A binder to this site on the DUF3102 domain-containing protein of Rhizobium fredii faced a mixed chemical problem. Aliphatic and aromatic side chains lay among charged ones on helices, beside a loop offering backbone groups for hydrogen bonding. Covering such a surface buries nonpolar carbon, but also strips water from polar atoms that then need new partners.

The target sequence was DKLRKRVGEANTLERRIELGRRLIKIKADLPHGHFGPWVRDTSGWSPATVHNYMRLAKEADLQERAAA

The starting nanobody was QVQLVESGGGLVQAGGSLRLSCAASGRTSDIVIMGWFRQAPGKEREIVGAINILFGRTYYADSVRGRVTISRDYAQNTVYLQMNSLKPEDTAVYYCAATLRPILLTSLQTATDLYWGQGTQVTVSS

Predicted starting complex, target first:
Amino acid sequence: DKLRKRVGEANTLERRIELGRRLIKIKADLPHGHFGPWVRDTSGWSPATVHNYMRLAKEADLQERAAA
Amino acid sequence: QVQLVESGGGLVQAGGSLRLSCAASGRTSDIVIMGWFRQAPGKEREIVGAINILFGRTYYADSVRGRVTISRDYAQNTVYLQMNSLKPEDTAVYYCAATLRPILLTSLQTATDLYWGQGTQVTVSS
Repeated sequence: DKLRKRVGEANTLERRIELGRRLIKIKADLPHGHFGPWVRDTSGWSPATVHNYMRLAKEADLQERAAA
Repeated sequence: QVQLVESGGGLVQAGGSLRLSCAASGRTSDIVIMGWFRQAPGKEREIVGAINILFGRTYYADSVRGRVTISRDYAQNTVYLQMNSLKPEDTAVYYCAATLRPILLTSLQTATDLYWGQGTQVTVSS
């Protein structure tokens, strides 16, 4: 149970970071003003949740650059 | 450059269940939506349903609503079509499709430039 719980927490964080990276790329590739409506219509998630995932990805990228 | 391979088709008795799989390879990290279509002999290809890979939200055509479920295995780039209470009318070649464009789920049916699998035959006997 402890091992499974720890693996689950790590997988969840890594999945959130990966999703955030995908969202940043999609936003950069969409015409200006199209990202918000698209994510709202296709996800059912709050804007805060979406922005939180993107923030996590940006923080992870900063940590990787600092460690390099 | 996405490749899609369907599996799980076959012969099943009416009232039975079947699960189809679609494994994606290639540029799988760029896929936004995957979906299932079917084409019965002499009929046009029609959407069965779709899933947003990023968020897990699903869409189902009215003709199959309540009898099918689309799910994903995020780690393996695989989506599934679970079909229950199968009828002879469900006999068709089932195709997996994918797009990298961030379109709406309901727009998949009319979208162009989709990636397609080669299809898997489902035959439902009475």

All structures and outcomes described here were computed from a structural model and remain unverified by experiment. Numbering is sequential and follows no antibody scheme. Each candidate was made from the reference, the best design up to that point, which was initially the starting nanobody.

The first candidate, L104T, replaced a CDR3 leucine that rested against the target's Asp41. With this mutation, affinity was predicted to hold roughly steady, and the reference stayed unchanged. Thr104 touched the target's Thr42 instead, apparently exchanging one modest contact for another.

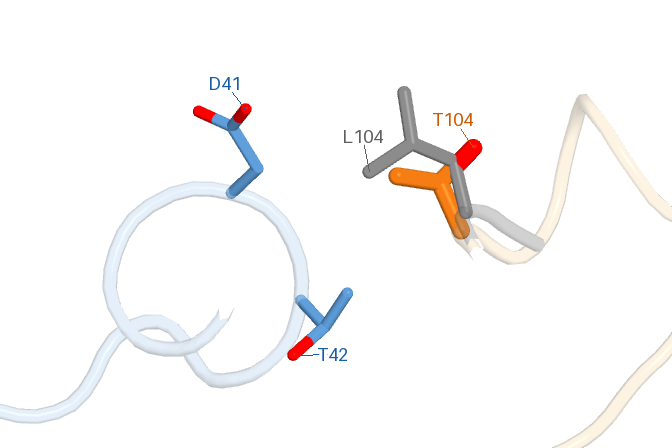
L104T is shown beside target Asp41 and Thr42, with the old side chain gray, the new one orange and target residues blue. Dashes in these pictures mark polar contacts in a single prediction; the description keeps to bonds found in a majority of the models.

D30E+F55E altered CDR1's Asp30, which formed a salt bridge with the target's Lys25, and CDR2's Phe55, which lay against its Leu23, Trp38, Val39, Ser43 and Trp45. Predicted affinity decreased relative to the reference. No reliable pose emerged. Placing a carboxylate among largely nonpolar residues was a plausible cost, although the two mutations were not separated.

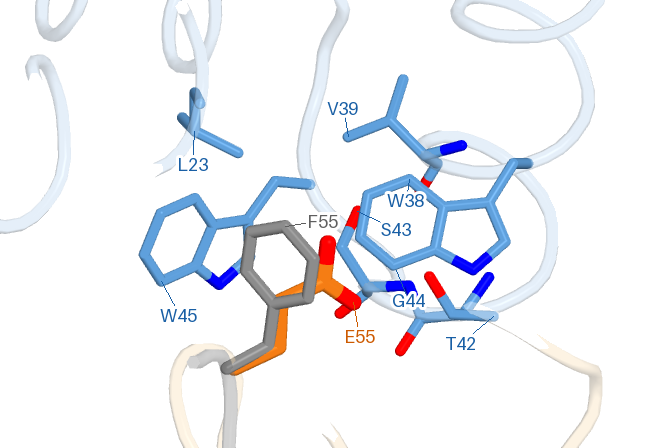
F55E is overlaid on the earlier design's pose, near target Leu23, Trp38 and Trp45.

D30T+R57S changed the same aspartate and CDR2's Arg57, which hydrogen-bonded to the backbone of the target's Asp41 and touched Ser43. This candidate was modelled as neither appreciably stronger nor weaker, and was not retained. Thr30 only grazed the target's Arg22, Ser57 bonded to its Thr42 backbone, and the binder's Tyr74 lost a hydrogen bond to target Glu18. The salt bridge thus seemed dispensable, as exposed ion pairs often are.

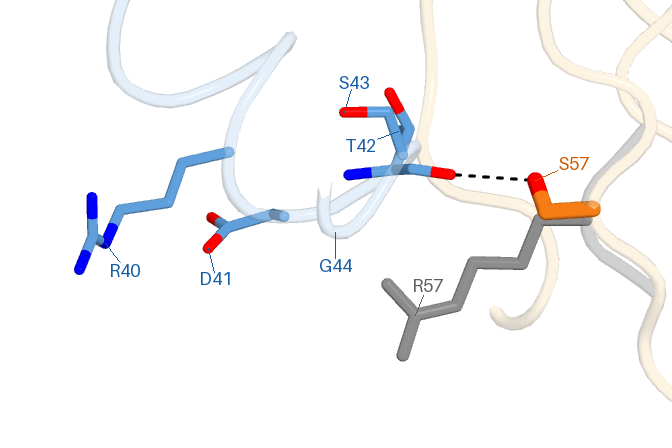
R57S is shown with target residues Arg40 through Gly44.

F55Y+L104Q added a hydroxyl to the binder ring lying against the target's Leu23 and tryptophans, and put an amide in place of the leucine touching its Asp41. In the prediction, the pair hurt binding. The complex could not be placed with confidence, so crowding by the hydroxyl or the cost of desolvating either polar group remained conjecture.

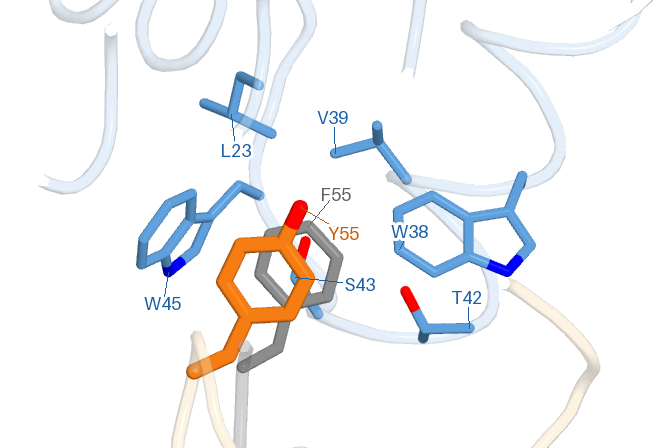
F55Y is shown among target Leu23, Trp38, Val39 and Trp45.

P102F+L104Y introduced two aromatic residues into CDR3. Pro102 had nestled against the target's Ile26, Leu30 and Trp38, with a backbone hydrogen bond to Trp38, while Leu104 met its Asp41. With both mutations, affinity was expected to fall. No dependable pose was found; the larger rings may have fitted poorly, or the loop may have needed proline's rigidity.

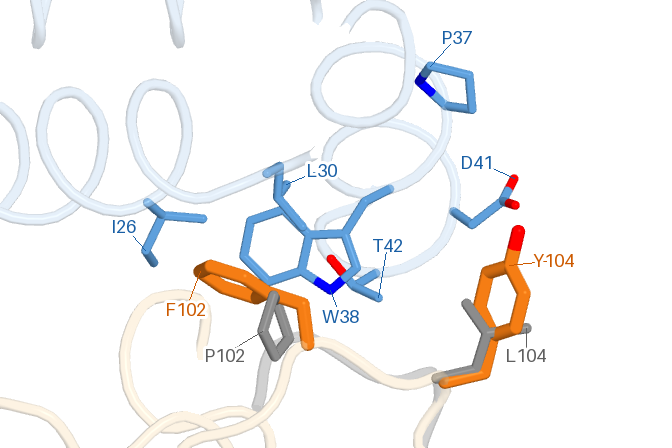
P102F+L104Y is overlaid on the earlier design's pose, near target Ile26, Leu30, Trp38 and Asp41.

S29D changed a CDR1 serine whose backbone hydrogen-bonded to the target's Arg22. Computed affinity approximately matched that of the reference, which was kept. The new aspartate made the same backbone bond and no salt bridge, which probably explained why its charge added little.

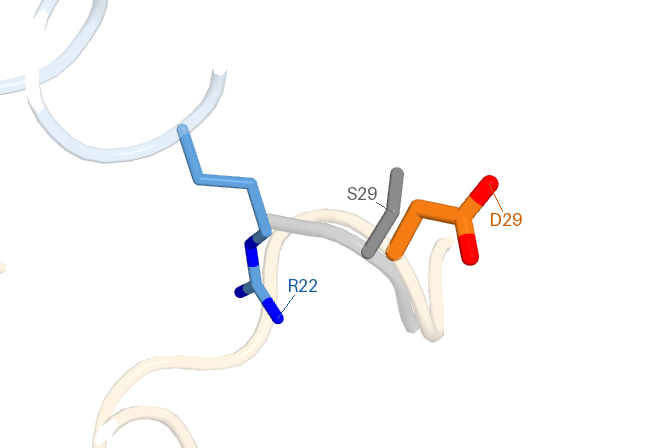
S29D is shown beside target Arg22.

L104F+T106S replaced the binder's leucine next to target Asp41 and a CDR3 threonine that had no persistent target contact. This candidate was predicted to be the stronger binder and became the reference. Phe104 spread across the target's Pro37, Trp38 and Asp41, whereas Ser106 remained unengaged. The binder's Leu105 gained contact with target Thr42, and its Tyr74 lost the bond to target Glu18. Broader packing by the ring was the likely benefit, though this pair alone could not establish it.

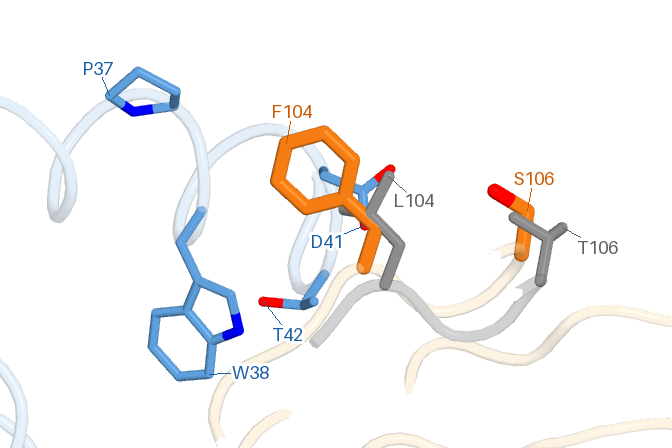
L104F+T106S is shown with target Pro37, Trp38, Asp41 and Thr42.

V32I+F55S enlarged a CDR1 valine touching the target's Trp38 and removed the CDR2 ring then contacting its Leu23, Trp38, Thr42, Ser43 and Trp45. Together the mutations helped modelled binding, and both were carried forward. Ile32 reached the target's Ile26 as well as Trp38. Ser55 stayed against target Ser43 and Trp45 and bonded to the Thr42 backbone, while the binder's Asn52 also gained hydrogen bonds to Thr42. These gains may have outweighed the loss of Phe104's contact with target Pro37 and Leu105's backbone bond to target Asp41, but neither mutation could be credited alone.

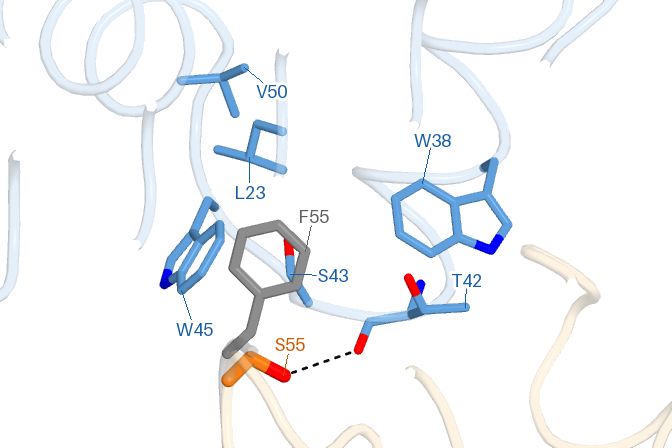
F55S is shown among target Leu23, Trp38, Thr42, Ser43 and Trp45.

P102N substituted a polar amide for the CDR3 proline seated against the target's Ile26, Leu30 and Trp38. With asparagine there, affinity was predicted to fall sharply. The model gave no trustworthy pose. Proline probably supplied both a compact nonpolar surface and a restrained backbone, neither of which asparagine could offer.

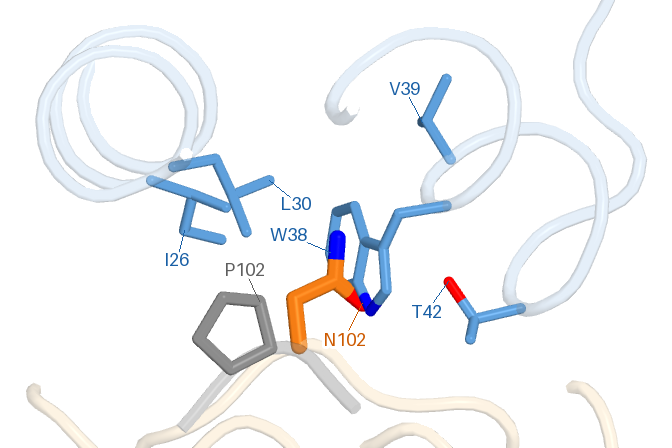
P102N is overlaid on the earlier design's pose, near target Ile26, Leu30 and Trp38.

S29D+I31E placed acids at two CDR1 positions whose backbones bonded to the target's Arg22. Computed affinity decreased relative to the reference. Both bonds survived, and the binder's Tyr74 regained packing and a hydrogen bond with target Glu18, so the contacts did not explain the decline. Neither acid formed a salt bridge with the arginine.

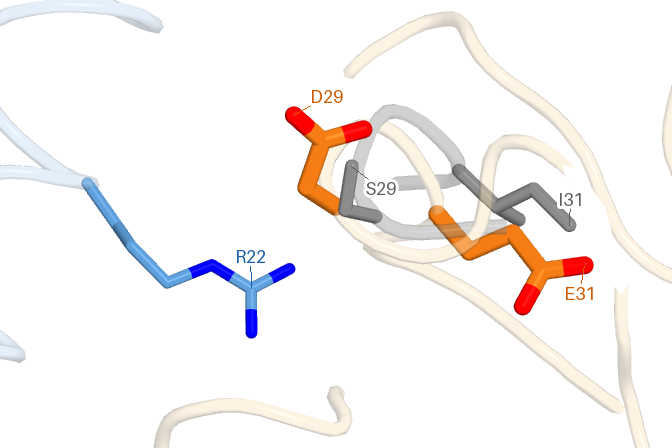
S29D+I31E is shown beside target Arg22.

D30Q+P102F changed the binder's Asp30, by then only brushing the target's Arg22 and Lys25, and the proline against its Ile26, Leu30 and Trp38. The candidate was predicted to be a much weaker binder. Its pose was uncertain. Given the result for P102N, loss of proline was the likelier cause, although a contribution from glutamine could not be excluded.

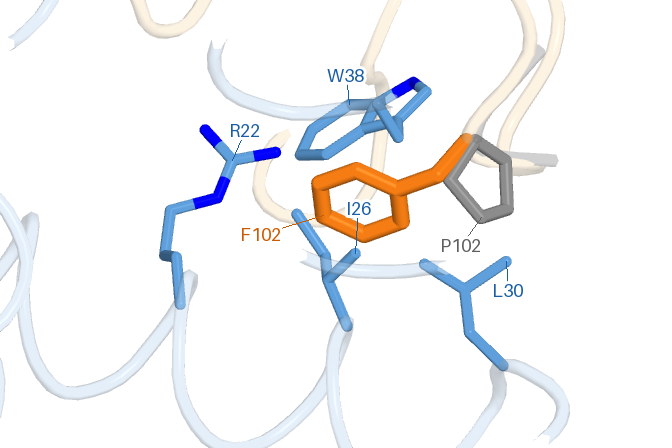
P102F is overlaid on the earlier design's pose, near target Arg22, Ile26, Leu30 and Trp38.

I103S put a small polar side chain on a CDR3 residue whose backbone hydrogen-bonded to the target's Trp38. The mutation greatly helped predicted binding and entered the reference. Ser103 kept that bond, and the differences appeared elsewhere. The binder's Asp30 backbone bonded to target Arg22, its Ile33 met target Thr42, and its Asn52 bonded to the target's Ser43 backbone. Meanwhile Asn52 gave up its packing and side-chain bond with Thr42, and Ile32 left target Trp38. Removing bulk may have allowed the loops to settle differently.

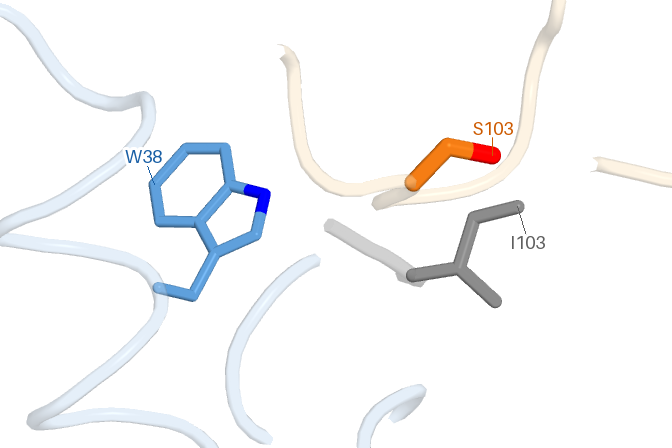
I103S is shown beside target Trp38.

S29N+F104L altered the binder serine whose backbone bonded to the target's Arg22 and removed the ring that now covered its Pro37, Trp38 and Asp41. With this pair, affinity was expected to drop steeply. Asn29 preserved the backbone bond, but Leu104 reached only Asp41, and the contact changes that accompanied I103S were reversed. The ring's removal seemed the more probable cause.

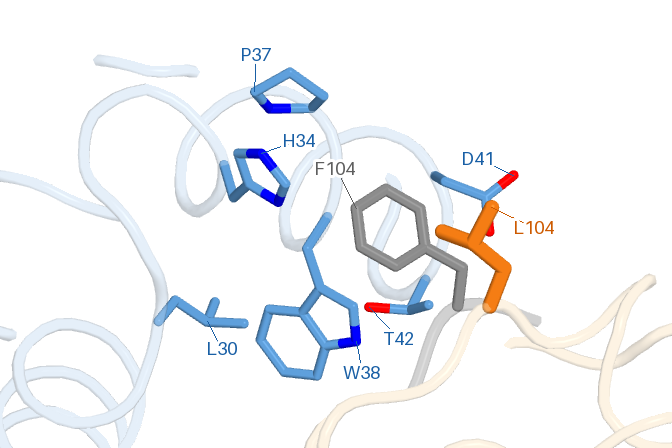
F104L is shown with target His34, Pro37, Trp38 and Asp41.

I31Q+P102I changed the binder's Ile31, bonded through its backbone to the target's Arg22, and Pro102, which lay against target Ile26, Asp29, Leu30 and Trp38. Modelled affinity decreased greatly, and no convincing pose was obtained. If position 102 was responsible, hydrophobicity alone could not substitute for the shape of proline.

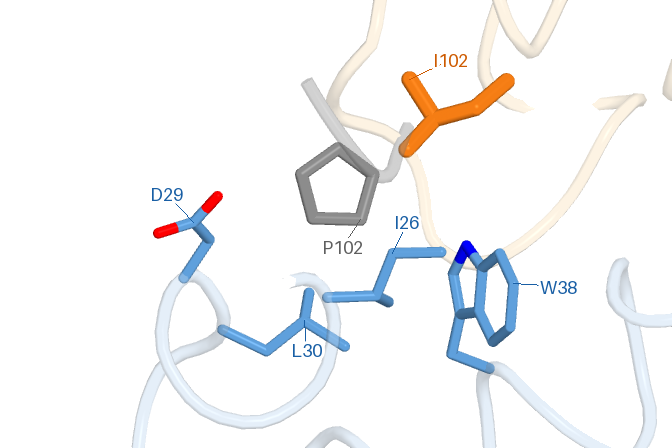
P102I is overlaid on the earlier design's pose, near target Ile26, Asp29, Leu30 and Trp38.

L54R replaced a CDR2 leucine that leaned on the target's Leu19 and Arg22 and bonded through its backbone to Arg15. This candidate was computed to be by far the weaker binder. Its placement was unresolved, but a positive charge between two target arginines would plausibly be repelled while sacrificing nonpolar packing.

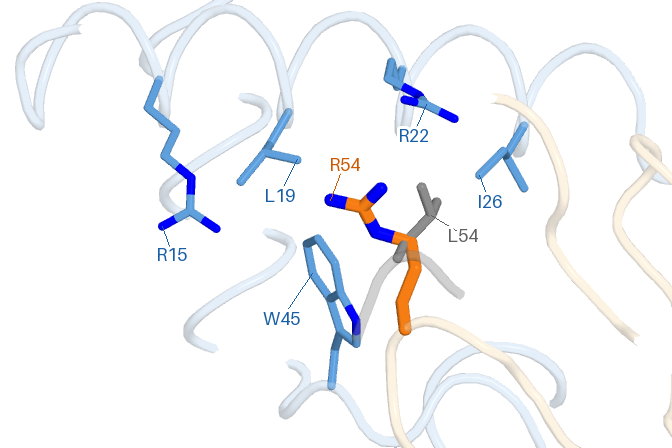
L54R is shown among target Arg15, Leu19, Arg22, Ile26 and Trp45.

F104T exchanged the binder ring spanning the target's Pro37, Trp38 and Asp41 for a short, branched alcohol. In the model, this severely hurt binding. Thr104 made only glancing contact with target Trp38, Asp41 and Thr42, and the rearrangement seen with I103S was again undone. This single mutation isolated the value of phenylalanine, suggesting that leucine and threonine had earlier been interchangeable because neither covered the patch.

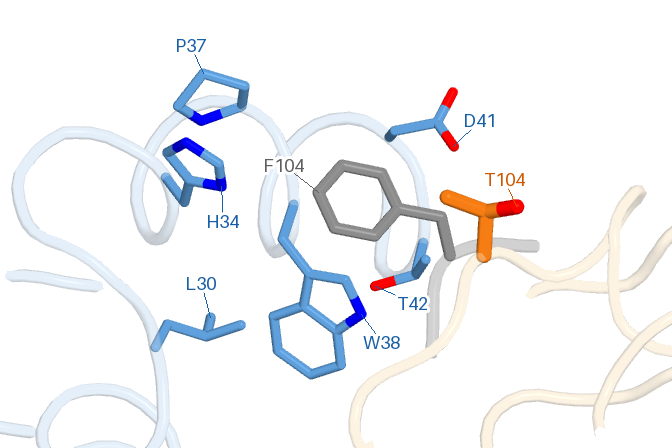
F104T is shown with target Pro37, Trp38, Asp41 and Thr42.

F104L+L105N changed that same ring and the binder's Leu105, which touched the target's Thr42 and made backbone hydrogen bonds to Asp41 and Thr42. With both mutations, affinity was predicted to fall markedly. No pose was secure enough to interpret. Loss of the ring may have sufficed, leaving the effect of Asn105 unknown.

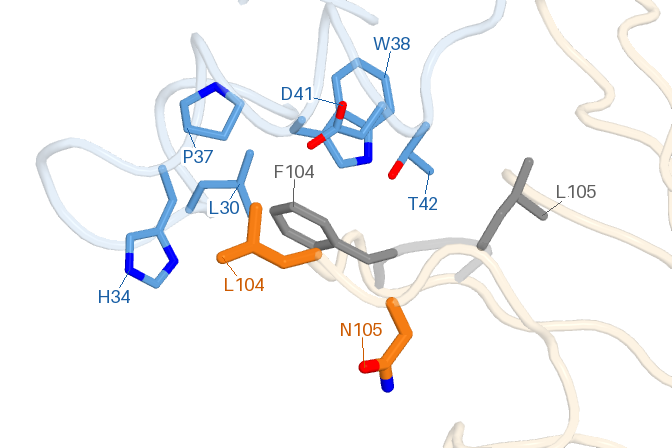
F104L+L105N is shown with target Pro37, Trp38, Asp41 and Thr42.

The best design overall carried V32I+F55S+I103S+L104F+T106S. It was predicted to bind far better than the starting nanobody, and its interface was modelled with confidence.

Its sequence was QVQLVESGGGLVQAGGSLRLSCAASGRTSDIIIMGWFRQAPGKEREIVGAINILSGRTYYADSVRGRVTISRDYAQNTVYLQMNSLKPEDTAVYYCAATLRPSFLSSLQTATDLYWGQGTQVTVSS

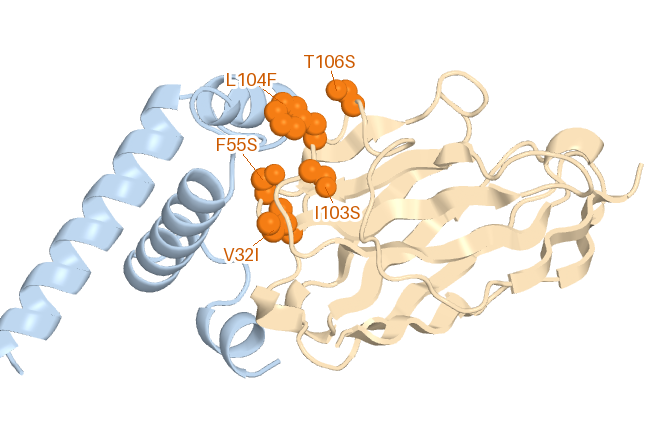
The whole final complex is shown with the target pale blue, the binder pale orange and side chains that differ from the start as orange spheres.

Taken together, the predictions favored a CDR3 fitted around the target's Trp38, with a compact proline at binder position 102 against target Ile26 and Leu30, and phenylalanine at 104 across target Pro37, Trp38 and Asp41. Between them, a small serine was preferred to isoleucine at 103. The binder's Leu105 and, in the final complex, Ser106 extended the interface through hydrogen bonds along the target's Asp41 and Thr42.

In CDR2, the predictions favored nonpolar leucine at 54, against the target's Leu19 and Arg22, and accommodated small polar residues at 52 and 55 that bonded to the backbone around its Thr42 and Ser43. Serine at 55 was supported only in combination with isoleucine at 32, which reached target Ile26. CDR1 held the target's Arg22 through backbone groups, and adding acids there brought no predicted benefit. The changes to avoid were replacing Pro102, shrinking Phe104 and introducing arginine at 54; glutamate and tyrosine at 55 were also suspect, though only on the evidence of paired mutations.